Reshaping a nanobody against a DUF7684 family protein

The starting design is a nanobody (VHH) that cannot be placed with confidence on its target, a DUF7684 family protein from Parvularcula marina. Nothing here is measured in a laboratory: structures and binding outcomes alike are computed.

Target sequence: MDQLEYFHLPPGGTPPELSCQQPFAAVVVIKADISAEWRRSVSRWLVQSGCLYMMAWGTESSAWDDSVDHANLEAFDYDEIPDEHLVMTTWHDNEPLEDVLWFATNSLEHPVRKIARLILIDISTQERRIEIMNSIARSAD

Starting nanobody: QVQLVESGGGLVQAGGSLRLSCAASGFTVSYYKMAWYRQAPGKEREWVAAIKGDTSQTKYADSVKGRFTISRDNAKNTVYLQMNSLKPEDTAVYYCYVLLRKEYWGQGTQVTVSA

Residues are numbered sequentially along each chain, not by an antibody convention. Every substitution is in the nanobody, and each mutant is built from and compared with the incumbent, the best design so far.

1. What follows from D to E at position 54, in CDR2, with R to K at position 101, in CDR3? Neither old residue has reliable contacts. Prediction: the mutant scores level with the start, which stays. K101 forms salt bridges with target E80 and D83 and a backbone-to-backbone hydrogen bond with target I81, while E54 grazes target Y53. Both substitutions preserve charge, which may explain the tie.

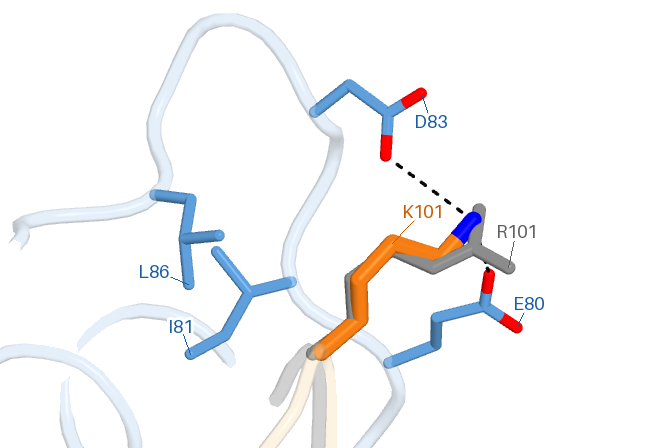
R to K at position 101 beside target E80, I81, D83 and L86, with the old side chain gray, the new one orange and target residues blue. Each close-up shows one of several predicted models, with close polar atoms joined by dashes; a bond that most other predictions lack is treated as absent in the text.

2. How does Q to I at position 57, in CDR2, fare? The glutamine has no established partner. Prediction: the calculation disfavors it, and Q57 stays. The mutant cannot be placed reliably either, so contacts offer no explanation.

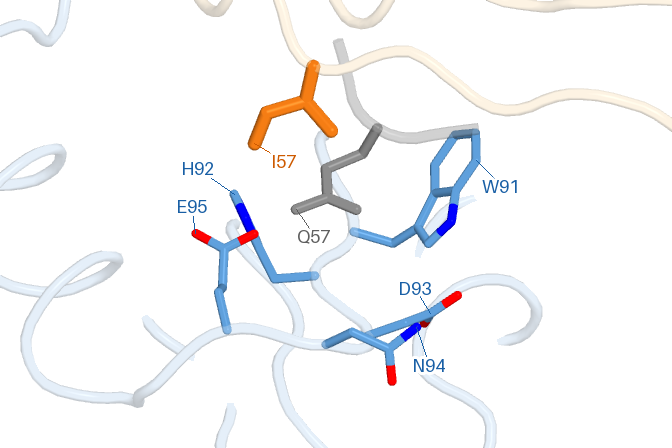
Q to I at position 57, with target W91, H92, D93 and E95.

3. What about D to H at position 54? This replaces an acid of uncertain placement with a polar ring. Prediction: computed affinity holds steady, and the start remains the incumbent. The pose is still unresolved, so removing this charge seems insufficient by itself.

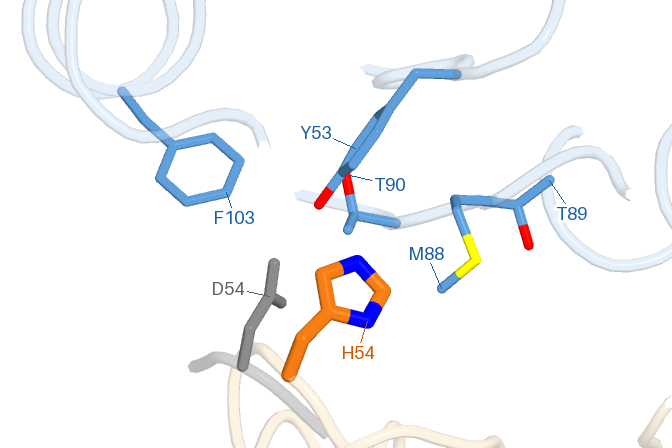
D to H at position 54, with target Y53, M88, T90 and F103.

4. What does A to V at position 50, in CDR2, do? The alanine has no dependable contacts. Prediction: the two designs score alike, and A50 stays. The larger valine rests against target W91, apparently to little benefit.

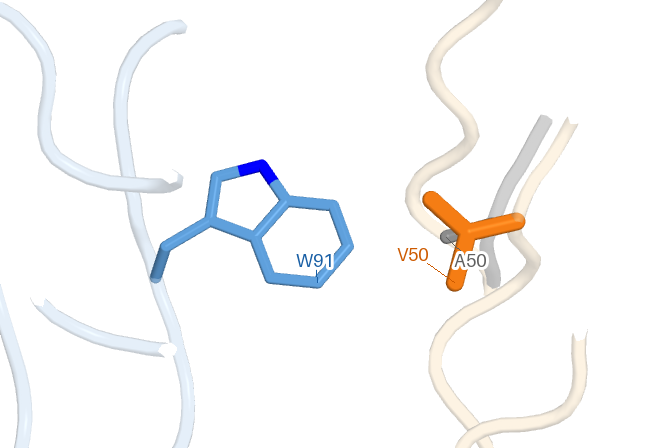
A to V at position 50, with target W91.

5. What happens with D to Q at position 54 and Q to N at position 57? Both old residues lack assigned partners. Prediction: the mutant scores above the start and becomes the incumbent. Q54 hydrogen-bonds to target Y53 and lies against target F103, while N57 contacts target W91 and hydrogen-bonds to its backbone. Neutral amides may suit this aromatic patch because they offer hydrogen bonds without burying a charge. Neither substitution can be credited separately.

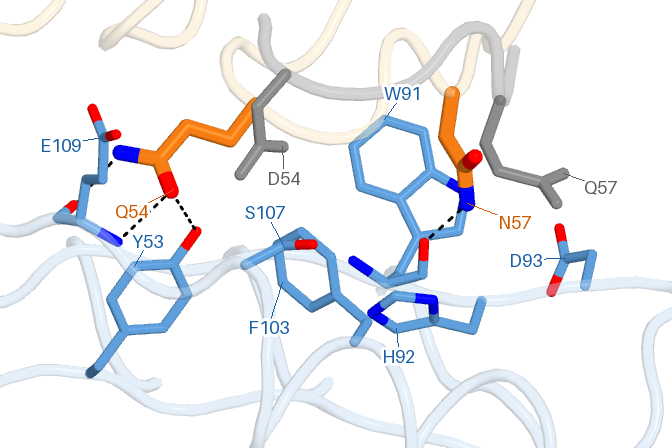
D to Q at position 54 and Q to N at position 57, with target Y53, W91, F103 and E109.

6. What is the effect of K to R at position 102, in CDR3? The lysine only brushes target L73, D79 and E80. Prediction: no appreciable change, so K102 stays. Arginine skims the same residues, suggesting that neither side chain engages them enough to matter.

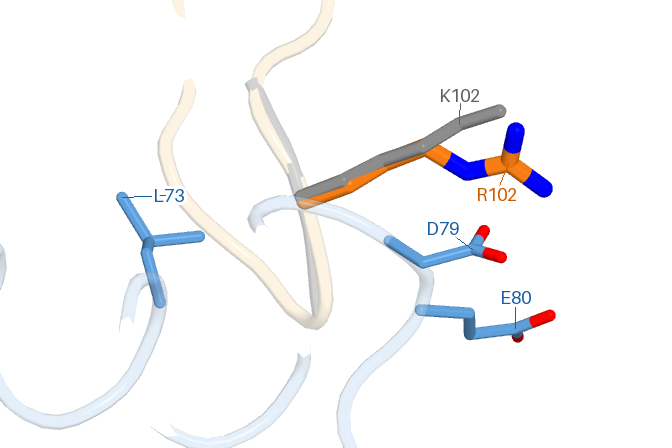
K to R at position 102, with target L73, D79 and E80.

7. How do Q to G at position 54 and L to V at position 99, in CDR3, fare together? Q54 engages target Y53 and F103, and L99 sits against target D69 and L73. Prediction: computed affinity falls, and the incumbent stands. The mutant no longer has a reliable pose. Glycine removes the amide and valine shortens the hydrophobic reach, so either or both could be responsible.

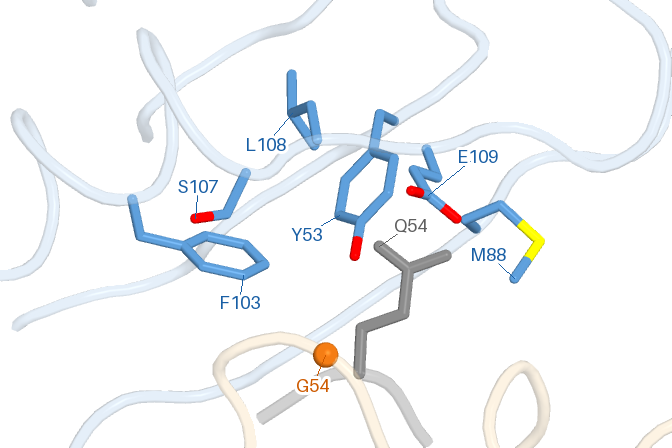
Q to G at position 54, laid onto the earlier design's pose, with target Y53, F103 and E109.

8. What comes of Y to I at position 31, in CDR1? The tyrosine hydrogen-bonds to target E109. Prediction: the calculation has no clear preference, and Y31 stays. Isoleucine makes only glancing contact with target M88 and E109, so the lost hydrogen bond appears dispensable.

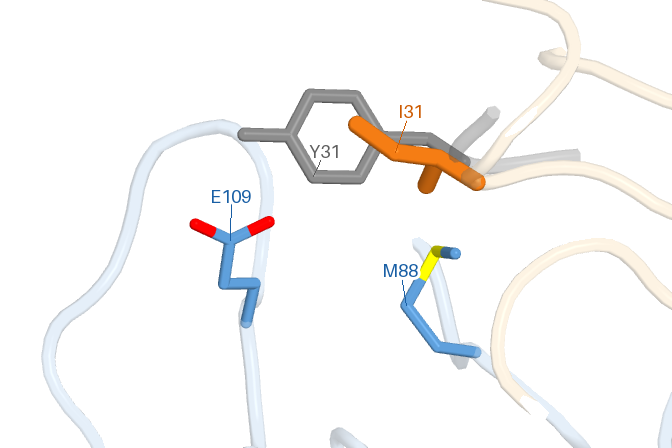
Y to I at position 31, with target M88 and E109.

9. What does K to N at position 52, in CDR2, do? The lysine forms salt bridges with target D65 and D69, hydrogen-bonds to target T89, and lies along target T90 and W91. Prediction: computed affinity rises sharply, giving a new incumbent. N52 still contacts target T90 and W91 and now hydrogen-bonds to the latter's backbone. Binder K33 and A50 also meet target W91, while binder N57 gives up its packing there and gains a hydrogen bond to target E95. Binder T55 leaves target T90. The shorter amide probably lets the nanobody settle better against this target strand, outweighing the lost salt bridges.

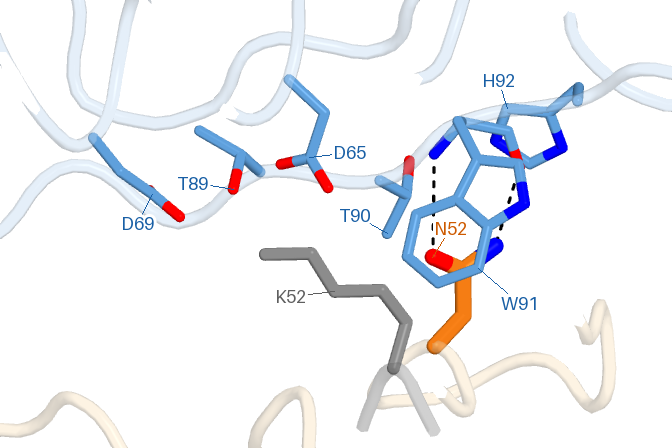
K to N at position 52, with target D65, D69, T89, T90 and W91.

10. What about M to V at position 34, in CDR1, with K to R at position 102? M34 has no persistent target contact, and K102 just reaches target E80. Prediction: the mutant ties with the incumbent and is set aside. V34 and R102 remain similarly peripheral. A salt bridge appears between binder K59 and target D93 without an evident net gain.

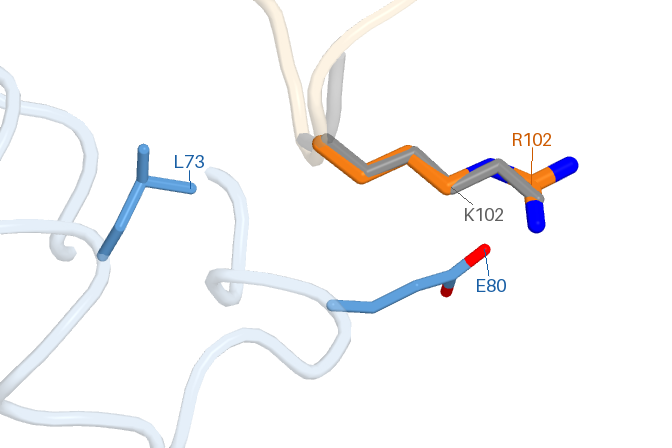
K to R at position 102, with target L73 and E80.

11. What follows from Y to I at position 31 with L to V at position 100, in CDR3? Y31 lies against target E109 and hydrogen-bonds to it, while L100 grazes target I81 and L86. Prediction: the calculation favors the pair, and both are carried forward. I31 lightly touches target M88 and E109, and V100 brushes target L86. These sparse contacts do not explain the gain. I31 alone was neutral in mutant 8, which hints at V100 or the combination, but position 52 has changed since then.

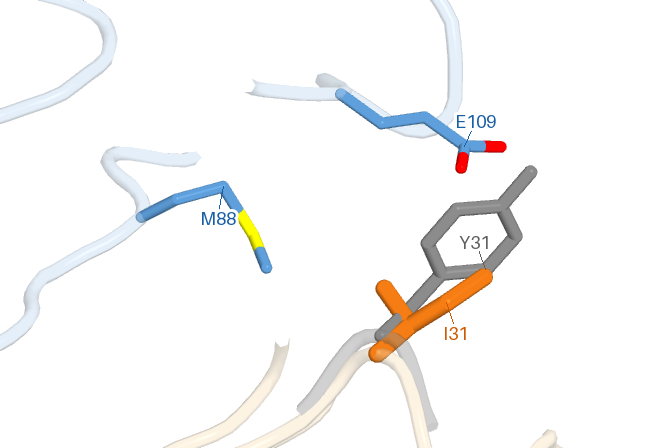
Y to I at position 31, with target M88 and E109.

12. How does Y to F at position 32, in CDR1, fare? The tyrosine rests on target M88. Prediction: computed affinity is about the same, and Y32 stays. Phenylalanine keeps that contact and adds target L86 and P111. The hydroxyl seems unnecessary against this hydrophobic patch.

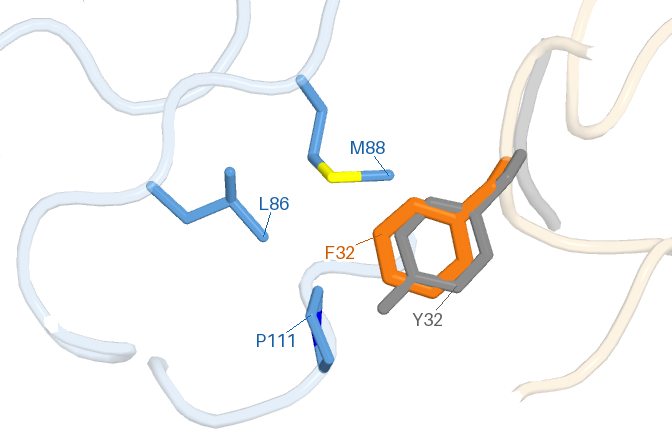
Y to F at position 32, with target L86, M88 and P111.

13. What happens with E to W at position 103, in CDR3? The glutamate leans against target L73. Prediction: the mutant scores below the incumbent and is dropped. Tryptophan contacts target H70, L73 and Y78, and binder R101 gains packing against target I81. The added contacts do not account for the decline; the ring's bulk or the loss of charge may carry a cost.

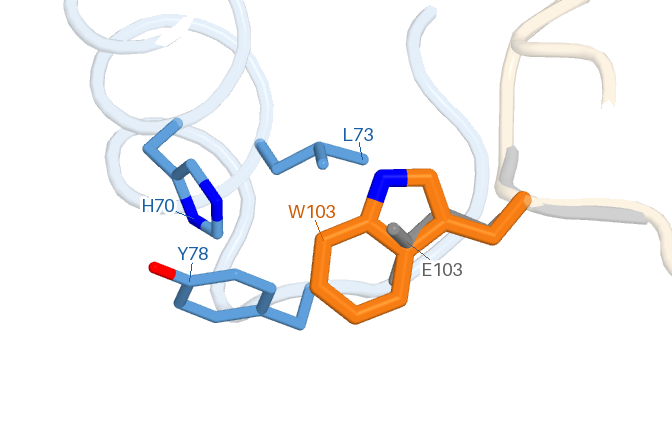
E to W at position 103, with target H70, L73 and Y78.

14. What is the effect of S to G at position 56, in CDR2? The serine makes no lasting target contact. Prediction: computed affinity rises, and this mutant becomes the incumbent. Glycine has no steady partner either, but other contacts shift. Binder I31 settles against target E109, binder T55 returns to target T90, and binder N52 moves its hydrogen bond from the backbone of target W91 to that of target T89. Packing is lost between binder K33 and target D65, and between binder A50 and target W91. Glycine's backbone freedom may let the loop seat more comfortably.

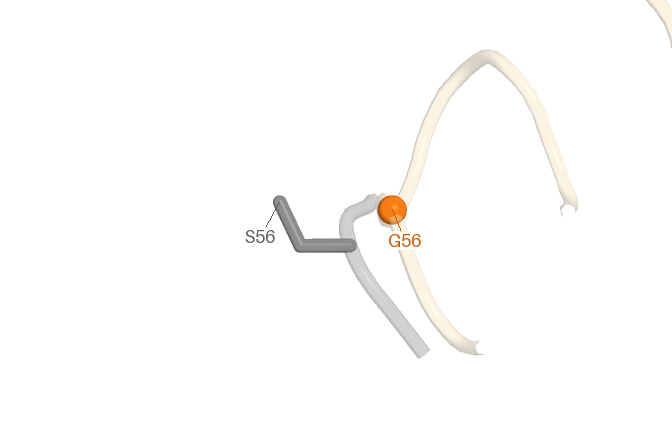
S to G at position 56, with no target residue close enough to draw.

15. What comes of Y to N at position 32 with R to S at position 101? Y32 rests on target M88. R101 forms salt bridges with target E80 and D83, and its backbone hydrogen-bonds to that of target I81. Prediction: the calculation strongly disfavors the pair, and the incumbent stands. N32 scarcely reaches target M88. S101 keeps the backbone bond and hydrogen-bonds to target E80, but the salt bridges vanish. Lost aromatic packing, lost charge pairing or both probably explain the drop.

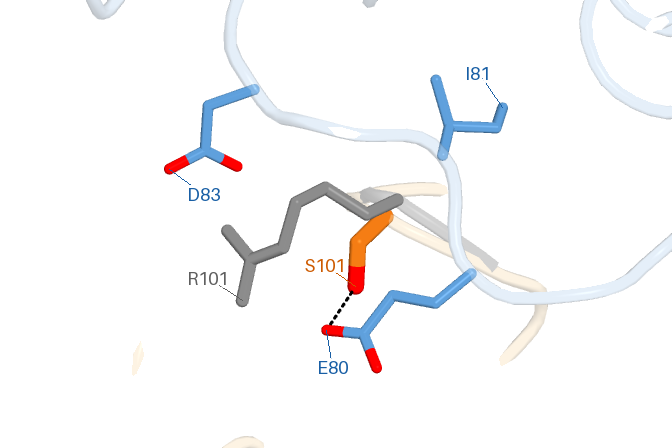
R to S at position 101, with target E80, I81 and D83.

The best design overall is mutant 14, which carries I31, N52, Q54, G56, N57 and V100. It scores far above the start, and its interface is predicted with confidence.

Final nanobody: QVQLVESGGGLVQAGGSLRLSCAASGFTVSIYKMAWYRQAPGKEREWVAAINGQTGNTKYADSVKGRFTISRDNAKNTVYLQMNSLKPEDTAVYYCYVLVRKEYWGQGTQVTVSA

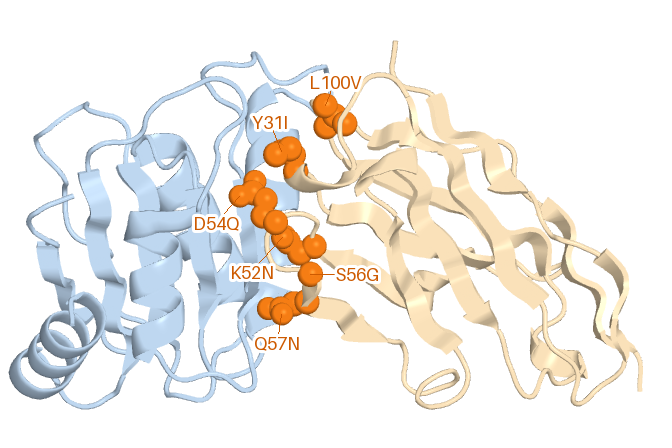
The whole final complex, with the target pale blue, the binder pale orange and side chains that differ from the start as orange spheres.

Against this target, the predictions favor neutral amides in the binder's CDR2: N52 and N57 hydrogen-bond to the backbone of the target strand at T89 and W91, and Q54 reaches target Y53 and E109. Glycine at binder position 56 appears to help indirectly. Positive charge is used against two acidic patches, with binder K33 facing target D65, D66 and D69, and binder R101 facing target E80 and D83. Further packing comes from an aromatic ring at binder position 32 on target M88, binder L99 and E103 on target L73, and binder K59 on target S62 and W91. The roles of binder K33 and K59 rest on modelled contacts alone.

The predictions argue against lysine at binder position 52, isoleucine at 57 and tryptophan at 103. They also disfavor trimming positions 54 and 99 together, and especially removing the ring at 32 along with the charge at 101.